# Side-chain swaps in a nanobody against a cyanobacterial response regulator

The surface this nanobody covered was a mix of loops and helices on a response regulator receiver protein from Cyanophyceae. It held several phenylalanines, prolines and other nonpolar residues, along with a few acidic side chains.

Target sequence: MNRIAIVDDNEAWCFALALRLQQLGYVVSSFTQPQNFLPQMDRFDVVLVDFSMPTPVYQGDMDGPEVISRVRQQLETPPILILISSFFAPDSLDQATELFPEADAVLSKQTESTELLAQIQQLLMRRI

Starting nanobody: EVQLVESGGGLVQAGGSLRLSCVASGILDATGPLAWYRQPPGNERDWVATINDKARIYADSVKGRFTVSRDNAKNTLYLQMNSLEPEDTATYYCWDFNRRIWGQGTLVTVSS

The two are predicted to dock like this:
């Protein structure tokens, strides 16, 4: 389980996270538009999906929860699906999980970067 | 087909309170998440609060001052806003995650 997709429109954040995950030995692909990720969804073991604000004018009208729902609908054995958001505070993540039960986990970008990386690794190792 | 209509916005002095309503023209899924967002003048839309039948969460900037609630019999989402500050000035929108629809917004202006 070494192939990670990042679906997030923030290019700088994607690049920084991908670099750190690659240094840990993961194969990482970043997608700033969900429409480019979805045709390739079966190539990944883990998908990190930004909880981005939906807007009908920009980037195809999909948010993170919709991406997760489509992956679960189309794959019998879906990858690990993680919602990650700059909106949710770390102390609200248990409640966020109740709001979005199709996600395997909800993480916060407000978490310090070293701690966030450790949380991602723990989720990946528990699935093995 | 289903529309969301926000109301209850207006001009209020700092320290005051307002209650916003978002009424759906059709039946809302009680288990589906509904949210409040706000757009300050000249800025992007920011998340405020989300609720479903099991949980509710708030942005740090409103935690302890705002309360989200819903009345499923009336297909209505509420936002009780207390201790309002000038930085709360924004157009407030409701969002239905399942239907992917926005309301048209209600303007809240908080004067100092």
């Amino acid at each position: 389980m070494n192939r990670i997709a990042i679906v997030d429109d923030n290019e700088a954040w994607c690049f920084a996270l991908a670099l750190r995950l690659q240094q840990l030995g993961y194969v990482v692909s970043s997608f700033t538009q969900p429409q480019n990720f979805l045709p390739q969804m079966d190539r990944f073991d883990v998908v990190l999906v930004d909880f981005s604000m939906p807007t009908p004018v920009y980037q195809g009208d999909m948010d993170g929860p919709e991406v997760i729902s489509r992956v679960r609908q189309q794959l019998e054995t879906p990858p690990i699906l993680i919602l990650i958001s700059s909106f949710f505070a770390p102390d609200s993540l248990d409640q966020a999980t109740e709001l979005f039960p199709e996600a395997d986990a909800v993480l916060s970008k407000q978490t310090e970067s070293t701690e966030l990386l450790a949380q991602i690794q723990q989720l990946l190792m528990r699935r093995i | 087909e289903v529309q969301l209509v926000e109301s209850g916005g207006g001009l209020v002095q700092a320290g005051g309170s307002l209650r916003l309503s978002c009424v759906a023209s059709g039946i809302l899924d009680a288990t589906g998440p509904l949210a409040w967002y706000r757009q300050p003048p000249g800025n992007e839309r920011d998340w405020v609060a989300t609720i479903n039948d099991k949980a509710r969460i708030y942005a740090d900037s409103v935690k302890g001052r705002f309360t989200v609630s819903r009345d499923n019999a009336k297909n209505t989402l509420y936002l009780q806003m207390n201790s309002l500050e000038p930085e709360d000035t924004a157009t407030y929108y409701c969002w239905d995650f399942n239907r992917r629809i926005w309301g048209q917004g209600t303007l809240v202006t908080v004067s100092s």

All structures and outcomes here were computed, and none was confirmed by experiment. Numbering runs sequentially along each chain, without an antibody scheme. A script chose the swaps, and each variant was built on and compared with the current lead, meaning the best design up to that point.

## 1. F97Y+R100S

Both swaps fell in the binder's CDR3. F97 had packed against target F51 and F100, while R100 had formed salt bridges with target D63 and E66. In this variant, the binder's predicted hold on the target was weaker.

No reliable pose emerged, so the new contacts were unknown. Serine cannot replace arginine's charge pairing, but with two simultaneous swaps, neither could be singled out.

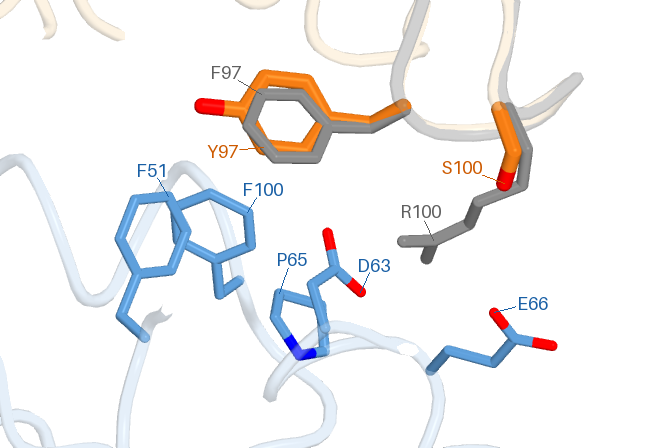
F97Y+R100S laid onto the earlier pose near target F51, D63, E66 and F100, with old side chains in gray, new ones in orange and target residues in blue. Throughout, dashed lines are the polar contacts of just the one model drawn; only those that persist from model to model count as bonds in the text.

## 2. F97L

This swap replaced the CDR3 ring resting on target F51 and F100 with leucine. The takeaway for F97L was that predicted binding deteriorated.

The binder could not be placed with confidence. Leucine is hydrophobic too, but it is smaller and lacks a flat aromatic face, so it may have fitted the target's two rings less well.

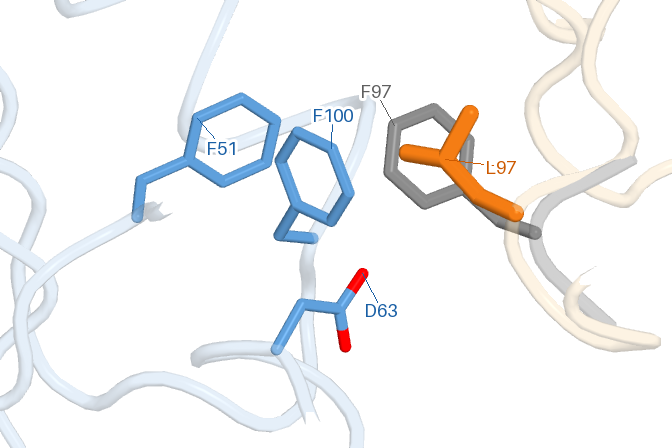
F97L laid onto the earlier pose beside target F51, D63 and F100.

## 3. R56H

Binder R56, in CDR2, had only grazed target Q95. R56H went down as likely looser than the current lead in the prediction.

Its pose was uncertain, and losing such a marginal contact did not explain the result.

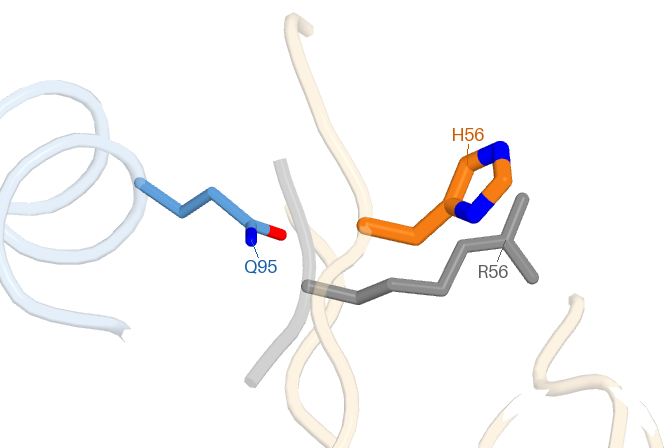
R56H in close-up with target Q95.

## 4. N52Q

In CDR2, binder N52 had hydrogen-bonded to the backbone of target E98 and leaned on target L99. Computed binding strength for N52Q seemed lower than for the current lead.

The placement was too uncertain to read contacts from. Glutamine keeps the amide but carries it one carbon farther out, which could have spoiled a hydrogen bond that depended on asparagine's exact reach.

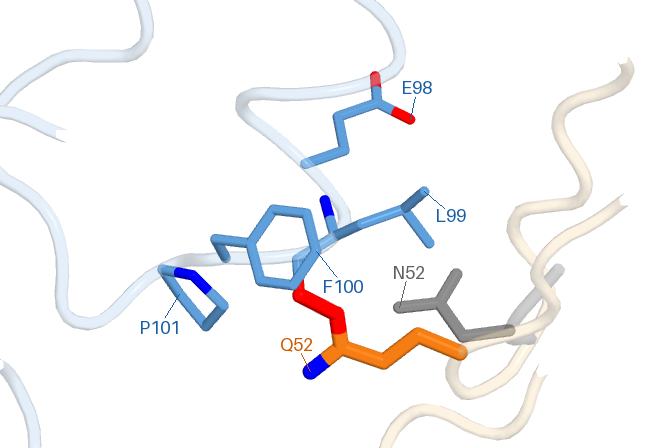
N52Q alongside target E98, L99, F100 and P101.

## 5. T50M

Binder T50, also in CDR2, had touched only target L99. With T50M, the binder's modelled hold on the target was much stronger.

Methionine kept that contact and reached target F51, F88 and F100 as well, while binder P33 gained a contact with L99. The long, flexible, nonpolar chain probably filled hydrophobic space that the short, partly polar threonine had left open. This variant became the current lead.

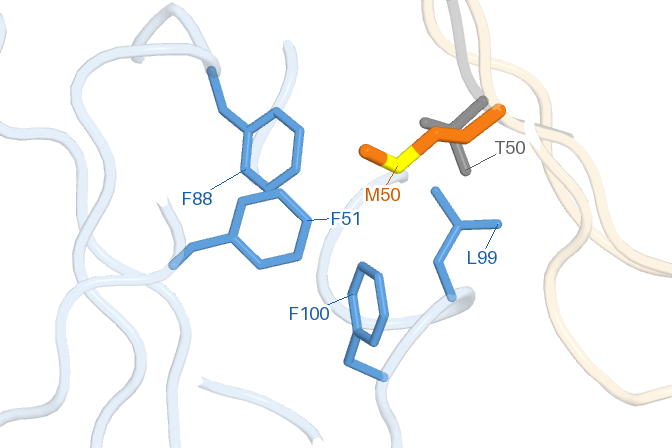
T50M among target F51, F88, L99 and F100.

## 6. F97V

On the lead carrying M50, binder F97 still sat against target F51 and F100. The upshot of swapping it for valine was a sharp drop in predicted binding.

Valine lost target F51 and merely brushed F100, and binder A55 lost its contact with target L99. Together with the leucine result, this suggested that a smaller aliphatic side chain could not span the space the ring had occupied.

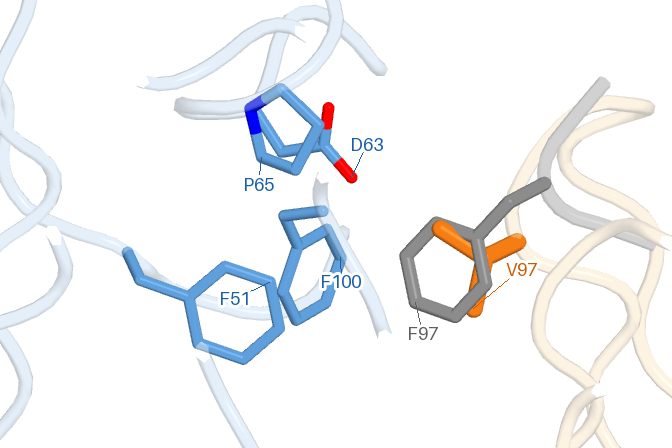
F97V with target F51, D63, P65 and F100.

## 7. F97Y

Here tyrosine was the only swap, adding a hydroxyl to the binder ring that met target F51 and F100. The prediction put F97Y down as likely tighter than the current lead.

Y97 retained both contacts and added target P54 and P65, and framework Y37 of the binder picked up target F87. Tyrosine presumably preserved the aromatic packing while reaching a little farther. That cast suspicion on R100S in variant 1, although that variant also lacked M50. The lead now carried T50M+F97Y.

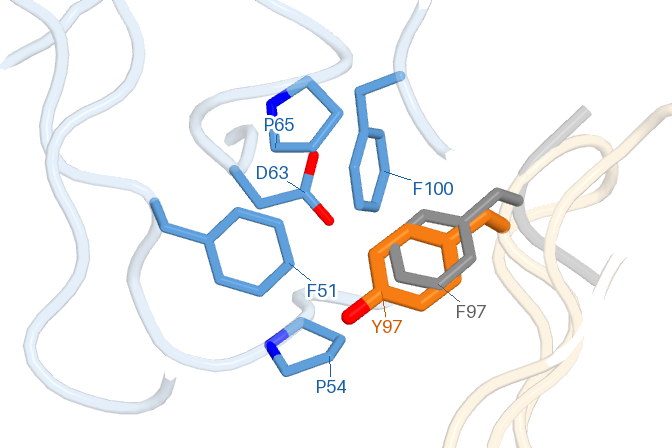
F97Y surrounded by target F51, P54, D63, P65 and F100.

## 8. N52L

Leucine replaced the CDR2 asparagine that had bonded to the backbone of target E98 and packed against L99. Predicted binding strength for N52L looked far lower than for the current lead.

There was no dependable pose. Leucine has roughly asparagine's shape, but its side chain cannot form hydrogen bonds. Taken with N52Q, this implied that the position needed both a polar group and the right length.

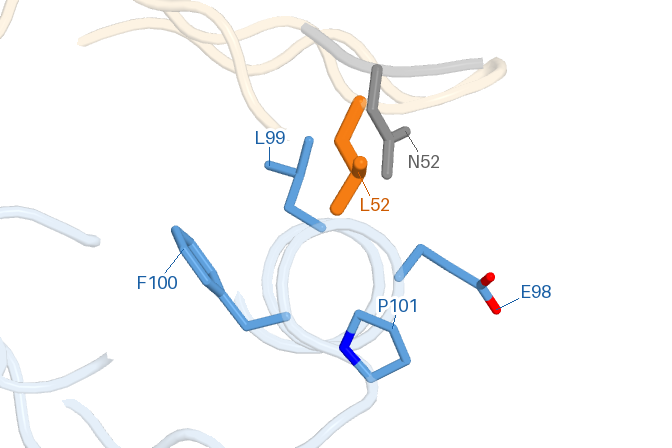
N52L laid onto the earlier pose next to target E98, L99, F100 and P101.

## 9. R100H

In this lead, binder R100 had hydrogen-bonded to the backbone of target T55 and packed against target V57 and E66, with the like charge of target R70 nearby. In the R100H variant, the binder's computed hold was much weaker.

The model settled on no trustworthy arrangement. Histidine is shorter and mostly uncharged at neutral pH, so it probably could neither match arginine's reach nor complement the acidic residues in this area.

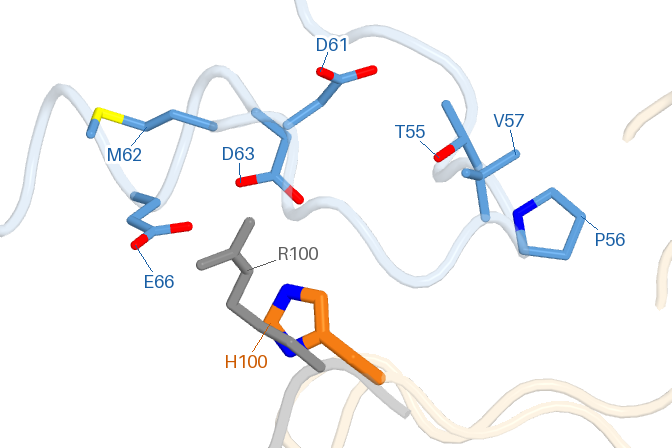
R100H near target T55, V57, D63, E66 and their neighbors.

## 10. W95E

Binder W95, in CDR3, had lain across target P54, T55 and P56. The bottom line for W95E was that predicted binding deteriorated badly.

Glutamate made no lasting contact with the target. Binder Y37 also lost target F87, and binder R100 lost its packing on target V57 and E66. Two contacts appeared, binder K54 against target E98 and a hydrogen bond from binder Y97 to target D63, but they did not compensate. Prolines pack well against aromatic faces, and a small charged side chain was probably a poor substitute.

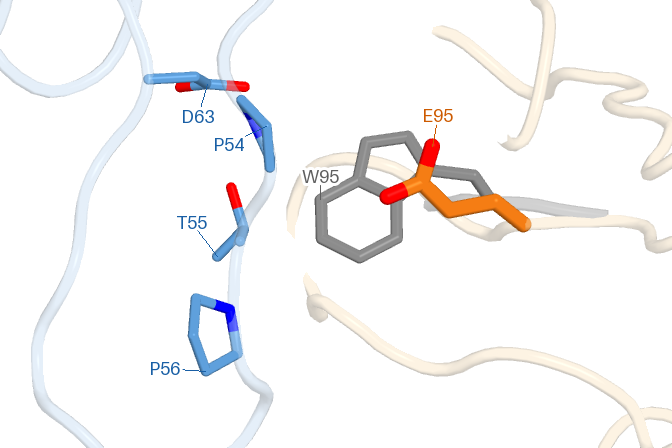
W95E beside target P54, T55, P56 and D63.

## 11. I57W

Binder I57, in CDR2, had nestled against target F88, Q95, A96 and L99. I57W came out of the prediction as likely far looser than the current lead.

No convincing pose was found. Isoleucine already had neighbors on several sides, so the bulky, rigid indole may simply have had no room.

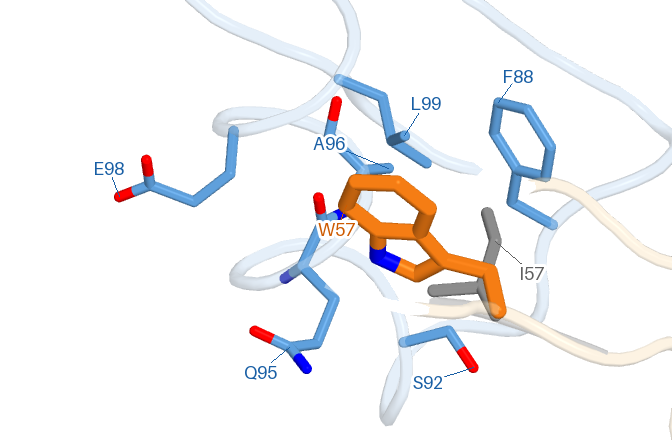
I57W laid onto the earlier pose amid target F88, S92, Q95, A96 and L99.

## 12. A55P+R99N

Binder A55 in CDR2 had packed against target Q95 and L99, while binder R99 in CDR3 had skimmed target V57. Modelled binding strength for the pair seemed much lower than for the current lead.

The proline kept target L99 but lost Q95, and the asparagine still only skimmed V57. Elsewhere, binder N52 lost its hydrogen bond to the backbone of target E98, binder K63 lost one to target S92, and binder Y97 came off target P65. Proline's rigid backbone may have distorted CDR2, but neither swap was tested alone.

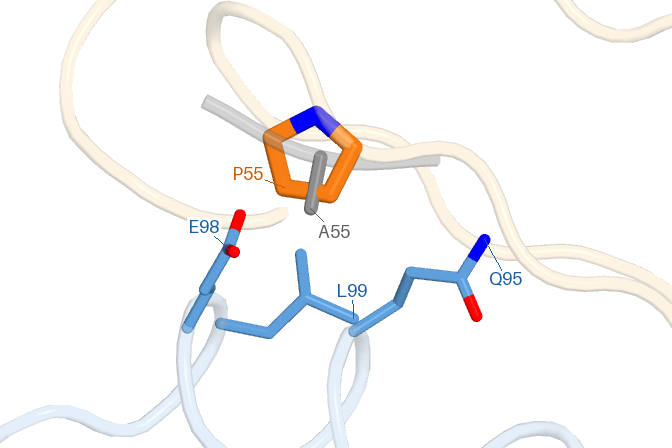
A55P with target Q95, E98 and L99.

## 13. A30P+Y58L

Neither binder A30 in CDR1 nor Y58 in CDR2 had made steady contact with the target. In the A30P+Y58L variant, the binder's predicted hold was stronger.

The new residues also lacked steady target contacts. Binder I57 gained packing on target S92, while binder K63 lost its hydrogen bond to that serine. An indirect effect on loop shape was possible, but the contacts offered no clear explanation and neither swap could be credited individually. Both were carried forward into the current lead.

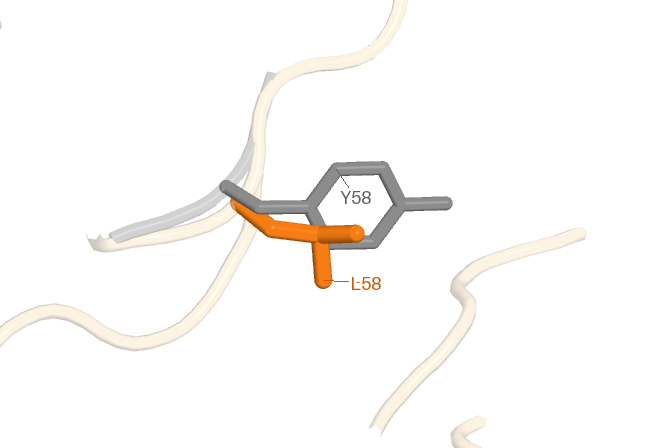
Y58L in close-up, with no target residue near enough to be drawn.

## 14. Y97F

This swap removed the hydroxyl from binder Y97, which had been packing against target F51, P65 and F100. The takeaway for Y97F was a decline in predicted binding.

Phenylalanine kept all three contacts, but binder Y37 lost target F87, the contact it had gained in variant 7. Tyrosine's advantage may therefore have come from how it seated the wider interface, since its direct contacts did not account for the difference.

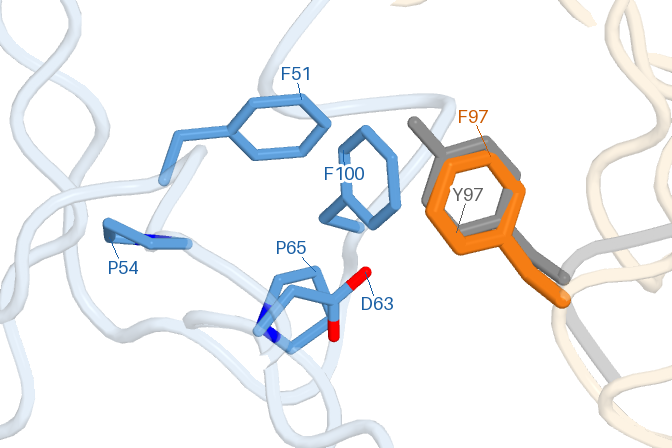
Y97F among target F51, P54, D63, P65 and F100.

## 15. R100G

In the current lead, binder R100 had formed salt bridges with target D63 and E66 and packed against V57 and E66. The prediction marked R100G as likely much looser than that lead.

The pose was unresolved. Glycine removed both charge and packing, and may have made CDR3 floppier. Along with the serine and histidine variants, this pointed to a need for a long, positively charged side chain.

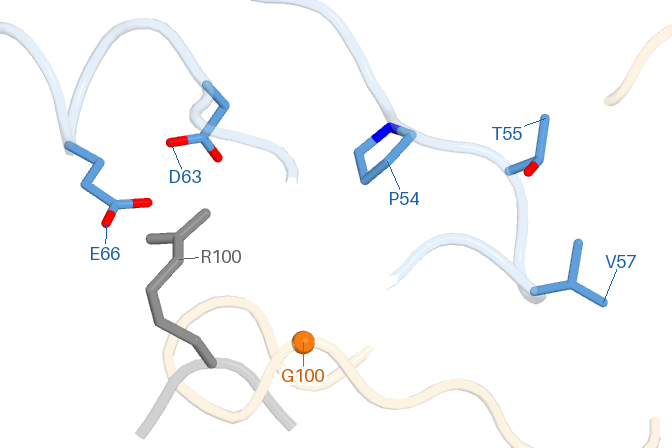
R100G near target P54, T55, V57, D63 and E66.

## 16. I57Y

Binder I57 had by then been touching target F88, S92, Q95, A96 and L99. Expected binding strength for I57Y seemed far below that of the current lead.

The binder could not be positioned reliably. As with tryptophan, the likely trouble was a large ring crowding a site suited to a compact, branched side chain.

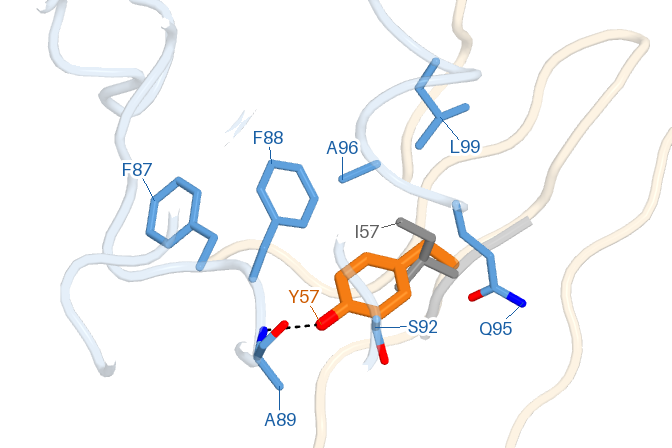
I57Y with target F87, F88, S92, Q95, A96 and L99.

## What this target wants from a binder

The best design overall was variant 13, carrying A30P+T50M+Y58L+F97Y. Its interface was modelled with confidence, and it was predicted to bind far better than the starting nanobody.

Final nanobody: EVQLVESGGGLVQAGGSLRLSCVASGILDPTGPLAWYRQPPGNERDWVAMINDKARILADSVKGRFTVSRDNAKNTLYLQMNSLEPEDTATYYCWDYNRRIWGQGTLVTVSS

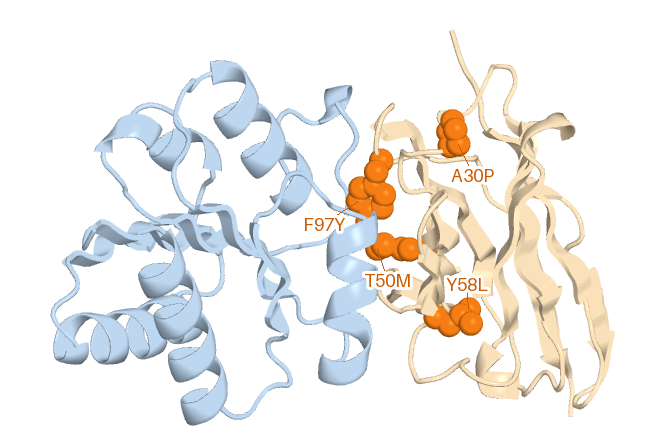
The whole final complex, with the target in pale blue, the binder in pale orange and side chains that differ from the start as orange spheres.

The predictions favored close-fitting nonpolar side chains over target F51, F88, L99 and F100. That meant a long, flexible methionine at binder position 50, a compact isoleucine at 57 and an aromatic ring at 97, preferably tyrosine. Binder W95 covered the target's P54 to P56 stretch. Framework Y37, R45, W47 and W102 extended the packing over target M53, P54, P56, F87 and F88, though none was varied.

For polar contacts, the predictions favored keeping binder N52 for the backbone of target E98 and binder R100 for target D63 and E66. Binder K63 also paired with target D91, with the like charge of binder D60 close by, but neither position was tested.

The changes to avoid, by these predictions, were smaller aliphatic residues at binder position 97, large rings at 57, glutamate at 95, a longer or nonpolar residue at 52, and loss of the long positive side chain at 100. Positions with little or no target contact also deserved care, since R56H lowered predicted binding and A30P+Y58L raised it.